# Substitutions in a minibinder for a Xanthomonadales response regulator

The target is a response regulator transcription factor from Xanthomonadales, possibly a single domain of it.

Target sequence: MKILLIEDDADKAREIVDFVKEFRGSLEVDEVRSFNSALKAICDRNRTYDAVLLDMSMPNFDVGANEPSGGAQESFAGRDLLMQMKMRRRTAPTIVVTMFDGFGEGNSRVSIENLAEQMSKNFPEFYIGHVYYSQTEDTWKAKLGTLLRGILD

Starting binder: SIEAIEVTLFFLARHLRFVERVREAAAARAAGRGPLPLRPGLSQEERYRRRAAQRANRLTEADVVKHFRLSLRFIGQFLRDQQ

Every structure here is predicted, and every binding outcome is inferred from those structures, with nothing measured.

## Design 1: Arg14 to Glu

What does reversing this charge in the binder's first helix do?

Prediction: The design comes out about level with the parent sequence, which is retained. Arg14 touches target Phe35, hydrogen-bonds to Asn60 and forms a salt bridge with Asp80. Glu instead faces like charges on target Glu74 and Asp80. The binder repositions and gains contacts through its Val7 and Phe10, which may compensate.

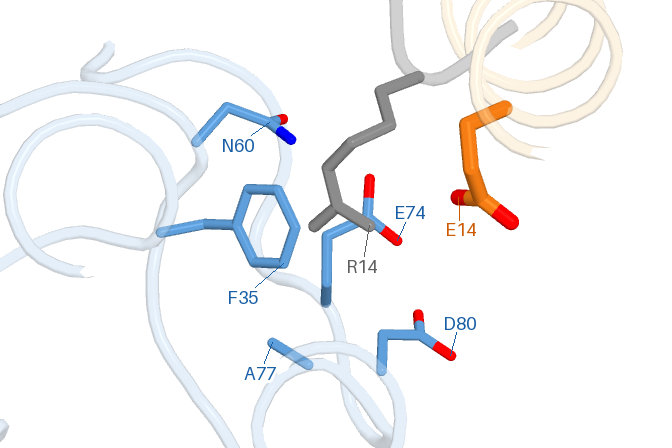
Arg14 to Glu near target Phe35, Asn60, Glu74 and Asp80, with the old side chain gray, the new one orange and target residues blue. Dashes in these pictures mark polar contacts in a single prediction; a bond that most other predictions lack is treated as absent in the text.

## Design 2: Tyr48 to Lys

How does lysine compare with an aromatic ring in helix 2?

Prediction: It falls far behind in the prediction. Tyr48 hydrogen-bonds to target Asp8 and Gln73 and rests against Met99 and Phe100. Lys keeps the hydrophobic contacts and pairs with target Asp9, but the hydrogen bonds go and the binder moves. A salt bridge apparently cannot replace the hydroxyl-bearing ring.

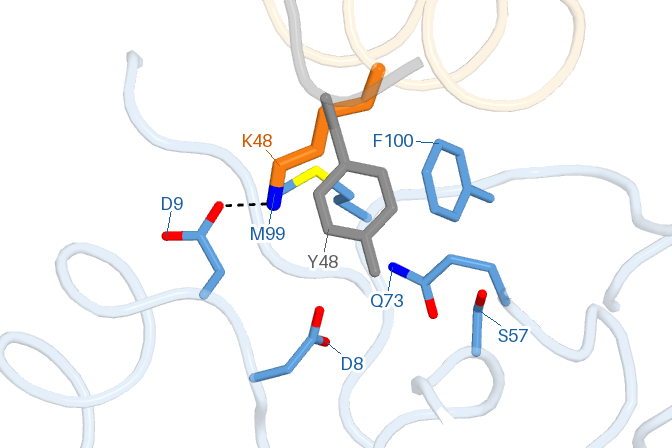
Tyr48 to Lys beside target Asp8, Asp9, Gln73, Met99 and Phe100.

## Design 3: Phe18 to Lys and Glu45 to Gln

What follows from adding a positive charge to helix 1 and neutralizing an acid in helix 2?

Prediction: The pair underperforms badly in silico, with no reliable placement. In the parent sequence, Phe18 covers target Ser69, Gly70 and Ala72, while Glu45 touches target Phe100 near the like-charged Asp101. Neither substitution can be blamed alone.

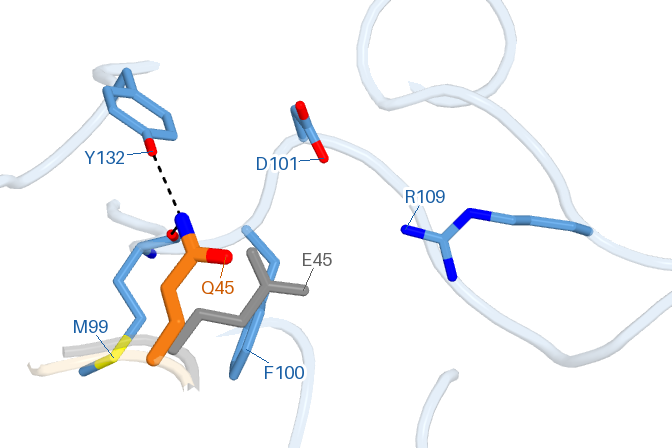
Glu45 to Gln near target Phe100 and Asp101.

## Design 4: Phe18 to Gly and Gln82 to Leu

What if helix 1 loses a ring and helix 3 gains a leucine?

Prediction: This design comes out ahead and becomes the parent sequence. Gly18 gives up the ring's contacts, and Leu82 has no consistent partner where Gln grazed target Cys43. Binder Val7 gains target Met87, and Phe10 gains Asp80 and Met83. This comparison cannot apportion the credit.

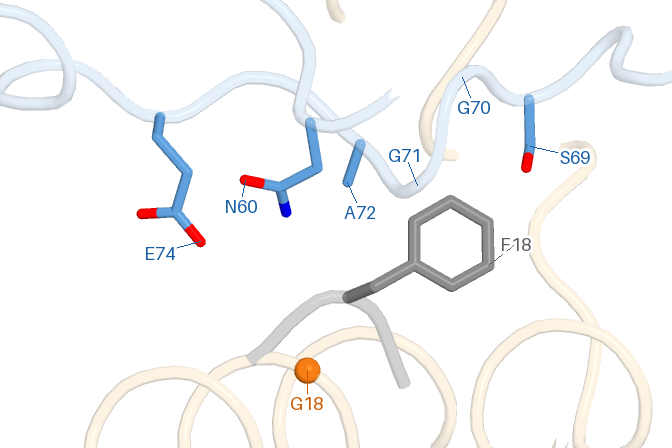
Phe18 to Gly beside target Ser69, Gly70 and Ala72.

## Design 5: Lys66 to Arg

Are these two bases interchangeable in helix 3?

Prediction: Arg is predicted to bind much more weakly. Both form a salt bridge with target Glu67, so charge alone is insufficient. Binder Arg55 and Arg58 lose target Val63 and Pro68, respectively; perhaps the bulkier group disturbs the fit along this loop.

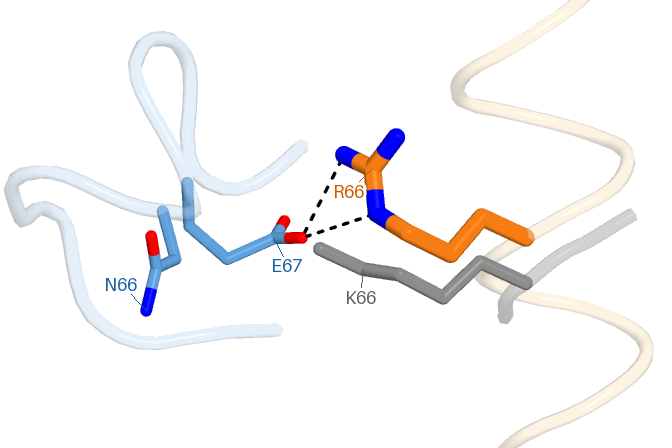
Lys66 to Arg beside target Asn66 and Glu67.

## Design 6: Glu45 to Asp and Arg51 to Gly

How does helix 2 respond to shortening two side chains?

Prediction: The modelled interface deteriorates sharply, leaving the placement uncertain. Glu45's contact with target Phe100 and Arg51's salt bridge to target Asp9 are both at stake, and glycine may also loosen the helix. These effects cannot be separated.

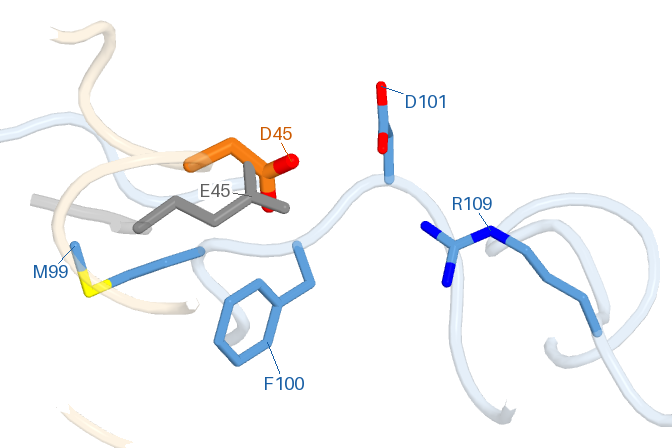
Glu45 to Asp near target Phe100 and Asp101.

## Design 7: Glu45 to Gln and Tyr48 to Gly

What happens when helix 2 sheds both a charge and a ring?

Prediction: The design lands far behind the parent sequence. The binder shifts, and neither position holds the target. Gone are Glu45's contact with target Phe100 and Tyr48's hydrogen bonds to target Asp8, Ser57 and Gln73. This fits an anchoring role for tyrosine, though Gln45 may contribute.

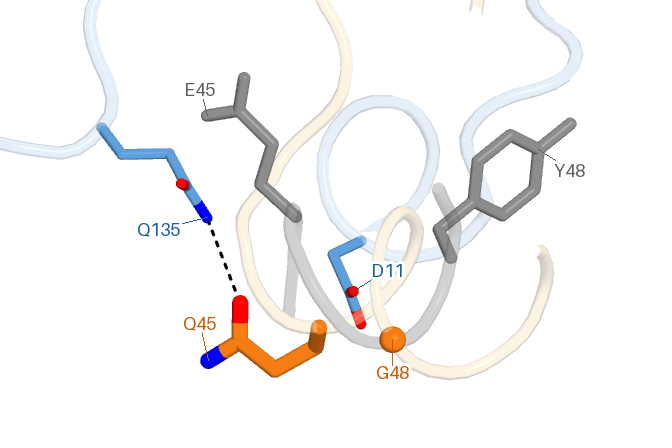
Tyr48 to Gly and Glu45 to Gln, with the old binder overlaid on the new pose, near target Asp11 and Gln135.

## Design 8: Asp81 to Gln

Does the charge near the end of helix 3 matter?

Prediction: Gln underperforms by a wide margin in silico. Asp81 forms a salt bridge with target Arg45, whereas the neutral amide only brushes target Arg45 and Arg88. This basic patch seems to prefer an acid.

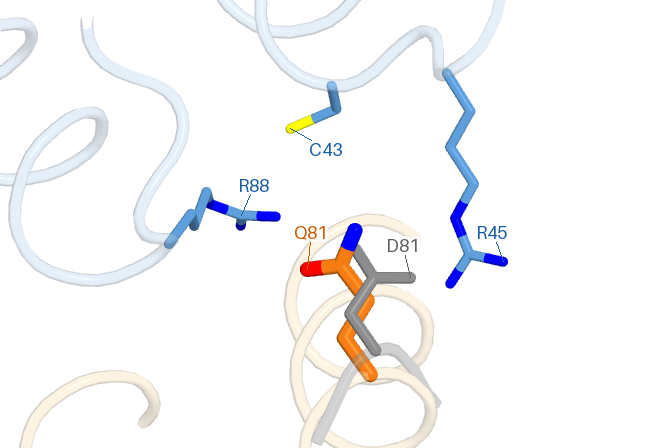
Asp81 to Gln near target Cys43, Arg45 and Arg88.

## Design 9: Arg69 to Asn

What does a smaller, neutral residue do here in helix 3?

Prediction: Much weaker binding is predicted. Neither residue consistently touches the target, so direct contacts do not explain it. Asparagine favors helices less than arginine and might unsettle the binder's fold.

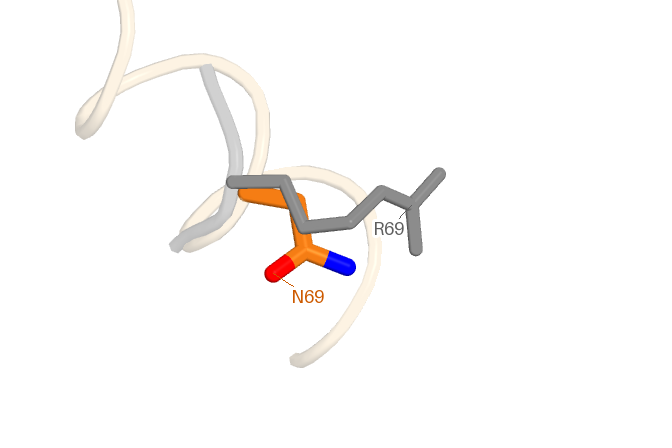
Arg69 to Asn, with no target residue near enough to draw.

## Design 10: Phe78 to Gln

How does an amide compare with this helix 3 ring?

Prediction: The modelled interface deteriorates severely, and no dependable arrangement emerges. Phe78 lies against target Met87 and Arg88, whose long side chains suit a flat, nonpolar partner. Glutamine probably offers too little such surface.

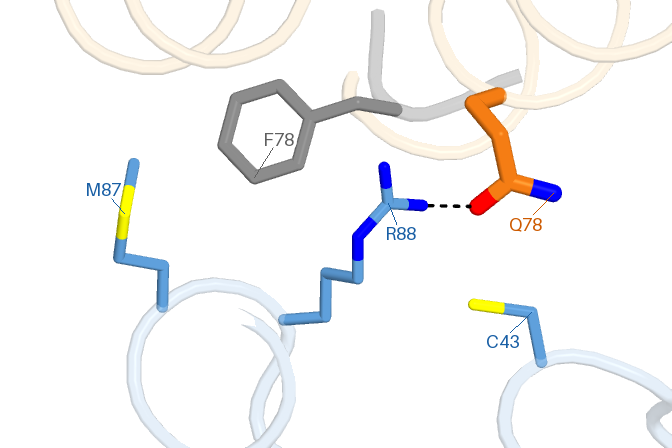
Phe78 to Gln near target Cys43, Met87 and Arg88.

## Design 11: Ala52 to Pro and Leu70 to Ala

What comes of a proline in helix 2 and an alanine in helix 3?

Prediction: Together they come out far behind, without a credible docking position. In the parent sequence, Ala52 touches target Gln73 and Leu70 meets target Phe61. Proline can disrupt a helix and alanine removes hydrophobic bulk, so either could be responsible.

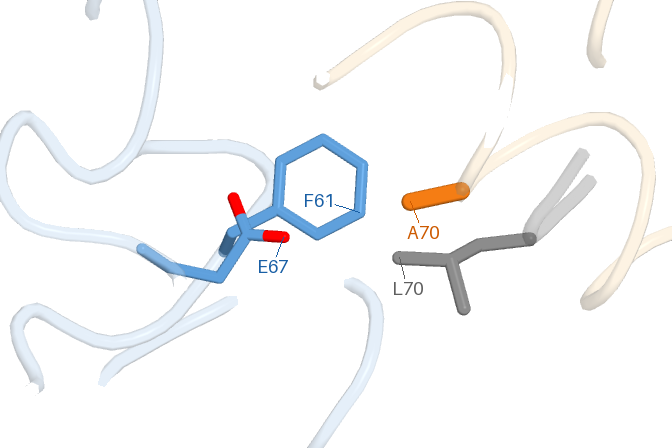
Leu70 to Ala near target Phe61 and Glu67.

## Design 12: Lys66 to Leu

How does a hydrophobic side chain fare at this helix 3 position?

Prediction: Leu underperforms heavily in silico, and the binder's placement is unresolved. It cannot form lysine's salt bridge with target Glu67. Given the arginine result, both charge and shape appear to matter.

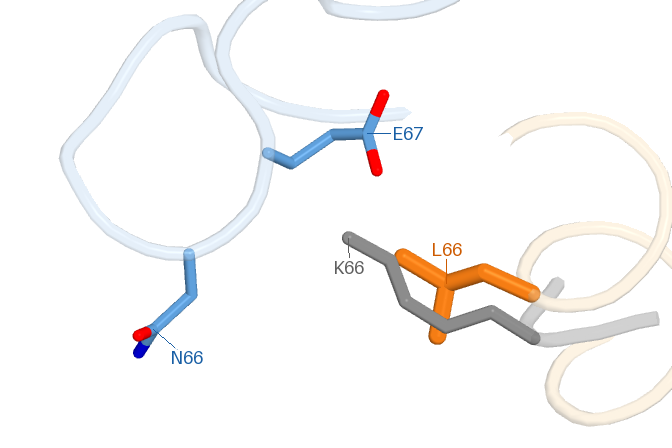
Lys66 to Leu beside target Asn66 and Glu67.

## Design 13: Leu70 to Asn

What about a polar residue of similar size in helix 3?

Prediction: Asn is predicted to bind far more weakly. Leucine's contact with target Phe61 disappears, and nothing replaces it at this position. That ring likely needs a sizeable nonpolar partner, consistent with the design containing Ala70.

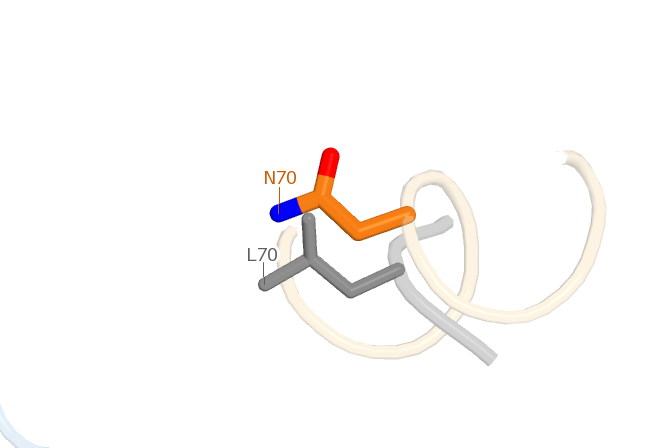
Leu70 to Asn, with the old binder overlaid on the new pose and no target residue near enough to draw.

## Design 14: Gly18 to Phe

What does returning the ring to helix 1 do, with Leu82 present?

Prediction: The modelled interface improves, making this the parent sequence. Where glycine had no lasting contact, Phe18 rests on target Gly71. Binder Arg21 gains a hydrogen bond to the target's Gln73 backbone, although binder Arg17 loses its salt bridges. The ring plausibly covers exposed backbone and steadies the helix.

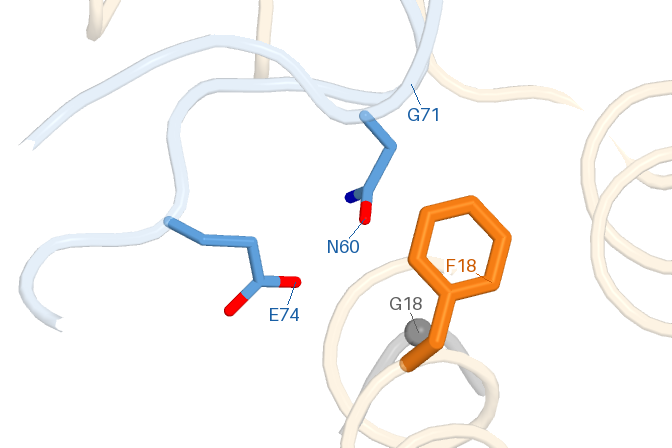
Gly18 to Phe near target Asn60, Gly71 and Glu74.

## Design 15: Val7 to Asp and Phe74 to Asp

How do acids compare with hydrophobic residues in helices 1 and 3?

Prediction: They come out far behind in the prediction. Val7 touches target Met87, and Phe74 spans target Asn36, Leu39 and Lys40. Asp7 pairs with target Arg88, while Asp74 pairs with Lys40 and hydrogen-bonds to Asn36. These polar contacts seem not to repay the lost hydrophobic packing, though each substitution's share is unknown.

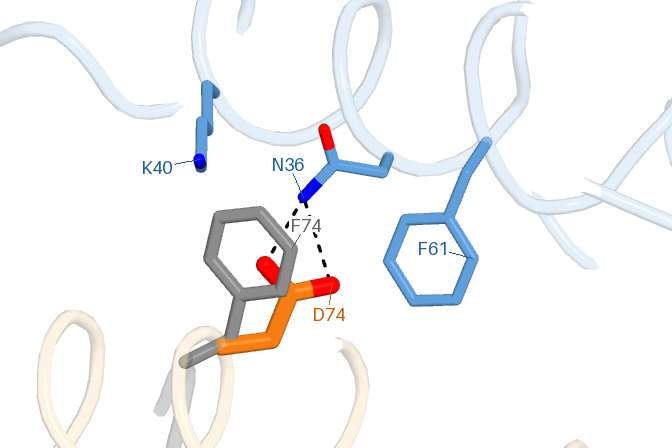
Phe74 to Asp, with the old binder overlaid on the new pose, near target Asn36, Lys40 and Phe61.

## Design 16: Glu45 to Lys and Arg58 to Asn

What results from reversing one helix 2 charge and removing another?

Prediction: The modelled interface deteriorates greatly. Lys45 keeps target Phe100, avoids repulsion from Asp101 and hydrogen-bonds to Tyr132. However, Asn58 loses arginine's contacts with target Pro68 and Ser69, and the binder shifts. Either substitution could be the cause.

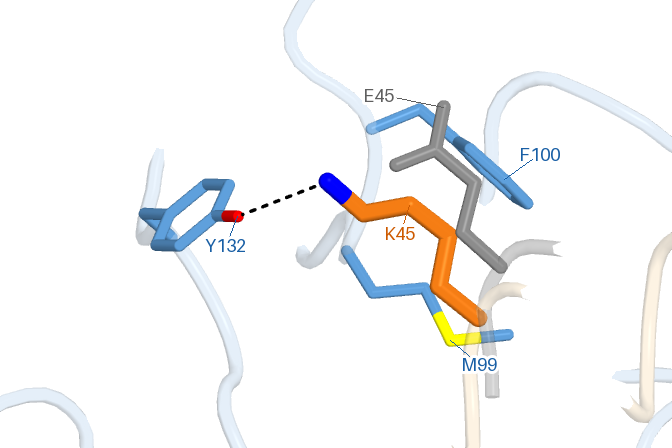
Glu45 to Lys near target Met99, Phe100 and Tyr132.

## What the target wants from a binder

The best overall is design 14: SIEAIEVTLFFLARHLRFVERVREAAAARAAGRGPLPLRPGLSQEERYRRRAAQRANRLTEADVVKHFRLSLRFIGQFLRDLQ

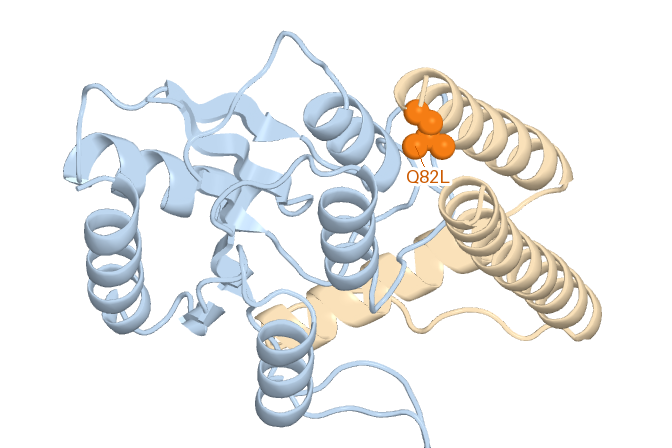
The final complex, with the target pale blue, the binder pale orange and the side chain that differs from the start as orange spheres.

This design is predicted to bind much more tightly than the start, yet differs only by Gln82 to Leu. That isolates the leucine's benefit, which direct contacts do not explain.

The predictions favor binder Tyr48, hydrogen-bonding near target Ser57 and Gln73, along with Phe18 over target Gly71, Leu70 against target Phe61, and Phe78 against target Met87 and Arg88. Binder Phe10 and Phe11, never varied, and Val7 and Phe74, varied only together, supply further hydrophobic contact.

Among charges, they favor binder Lys66 opposite target Glu67 and binder Asp81 opposite target Arg45. Binder Arg69 is worth keeping despite lacking a partner, while position 14 tolerates charge reversal. Position 45 was never changed alone, so its preference remains open.

The predictions disfavor trading the aromatic and hydrophobic contacts for polar ones, even when new salt bridges form, and assuming that side chains of equal charge are interchangeable.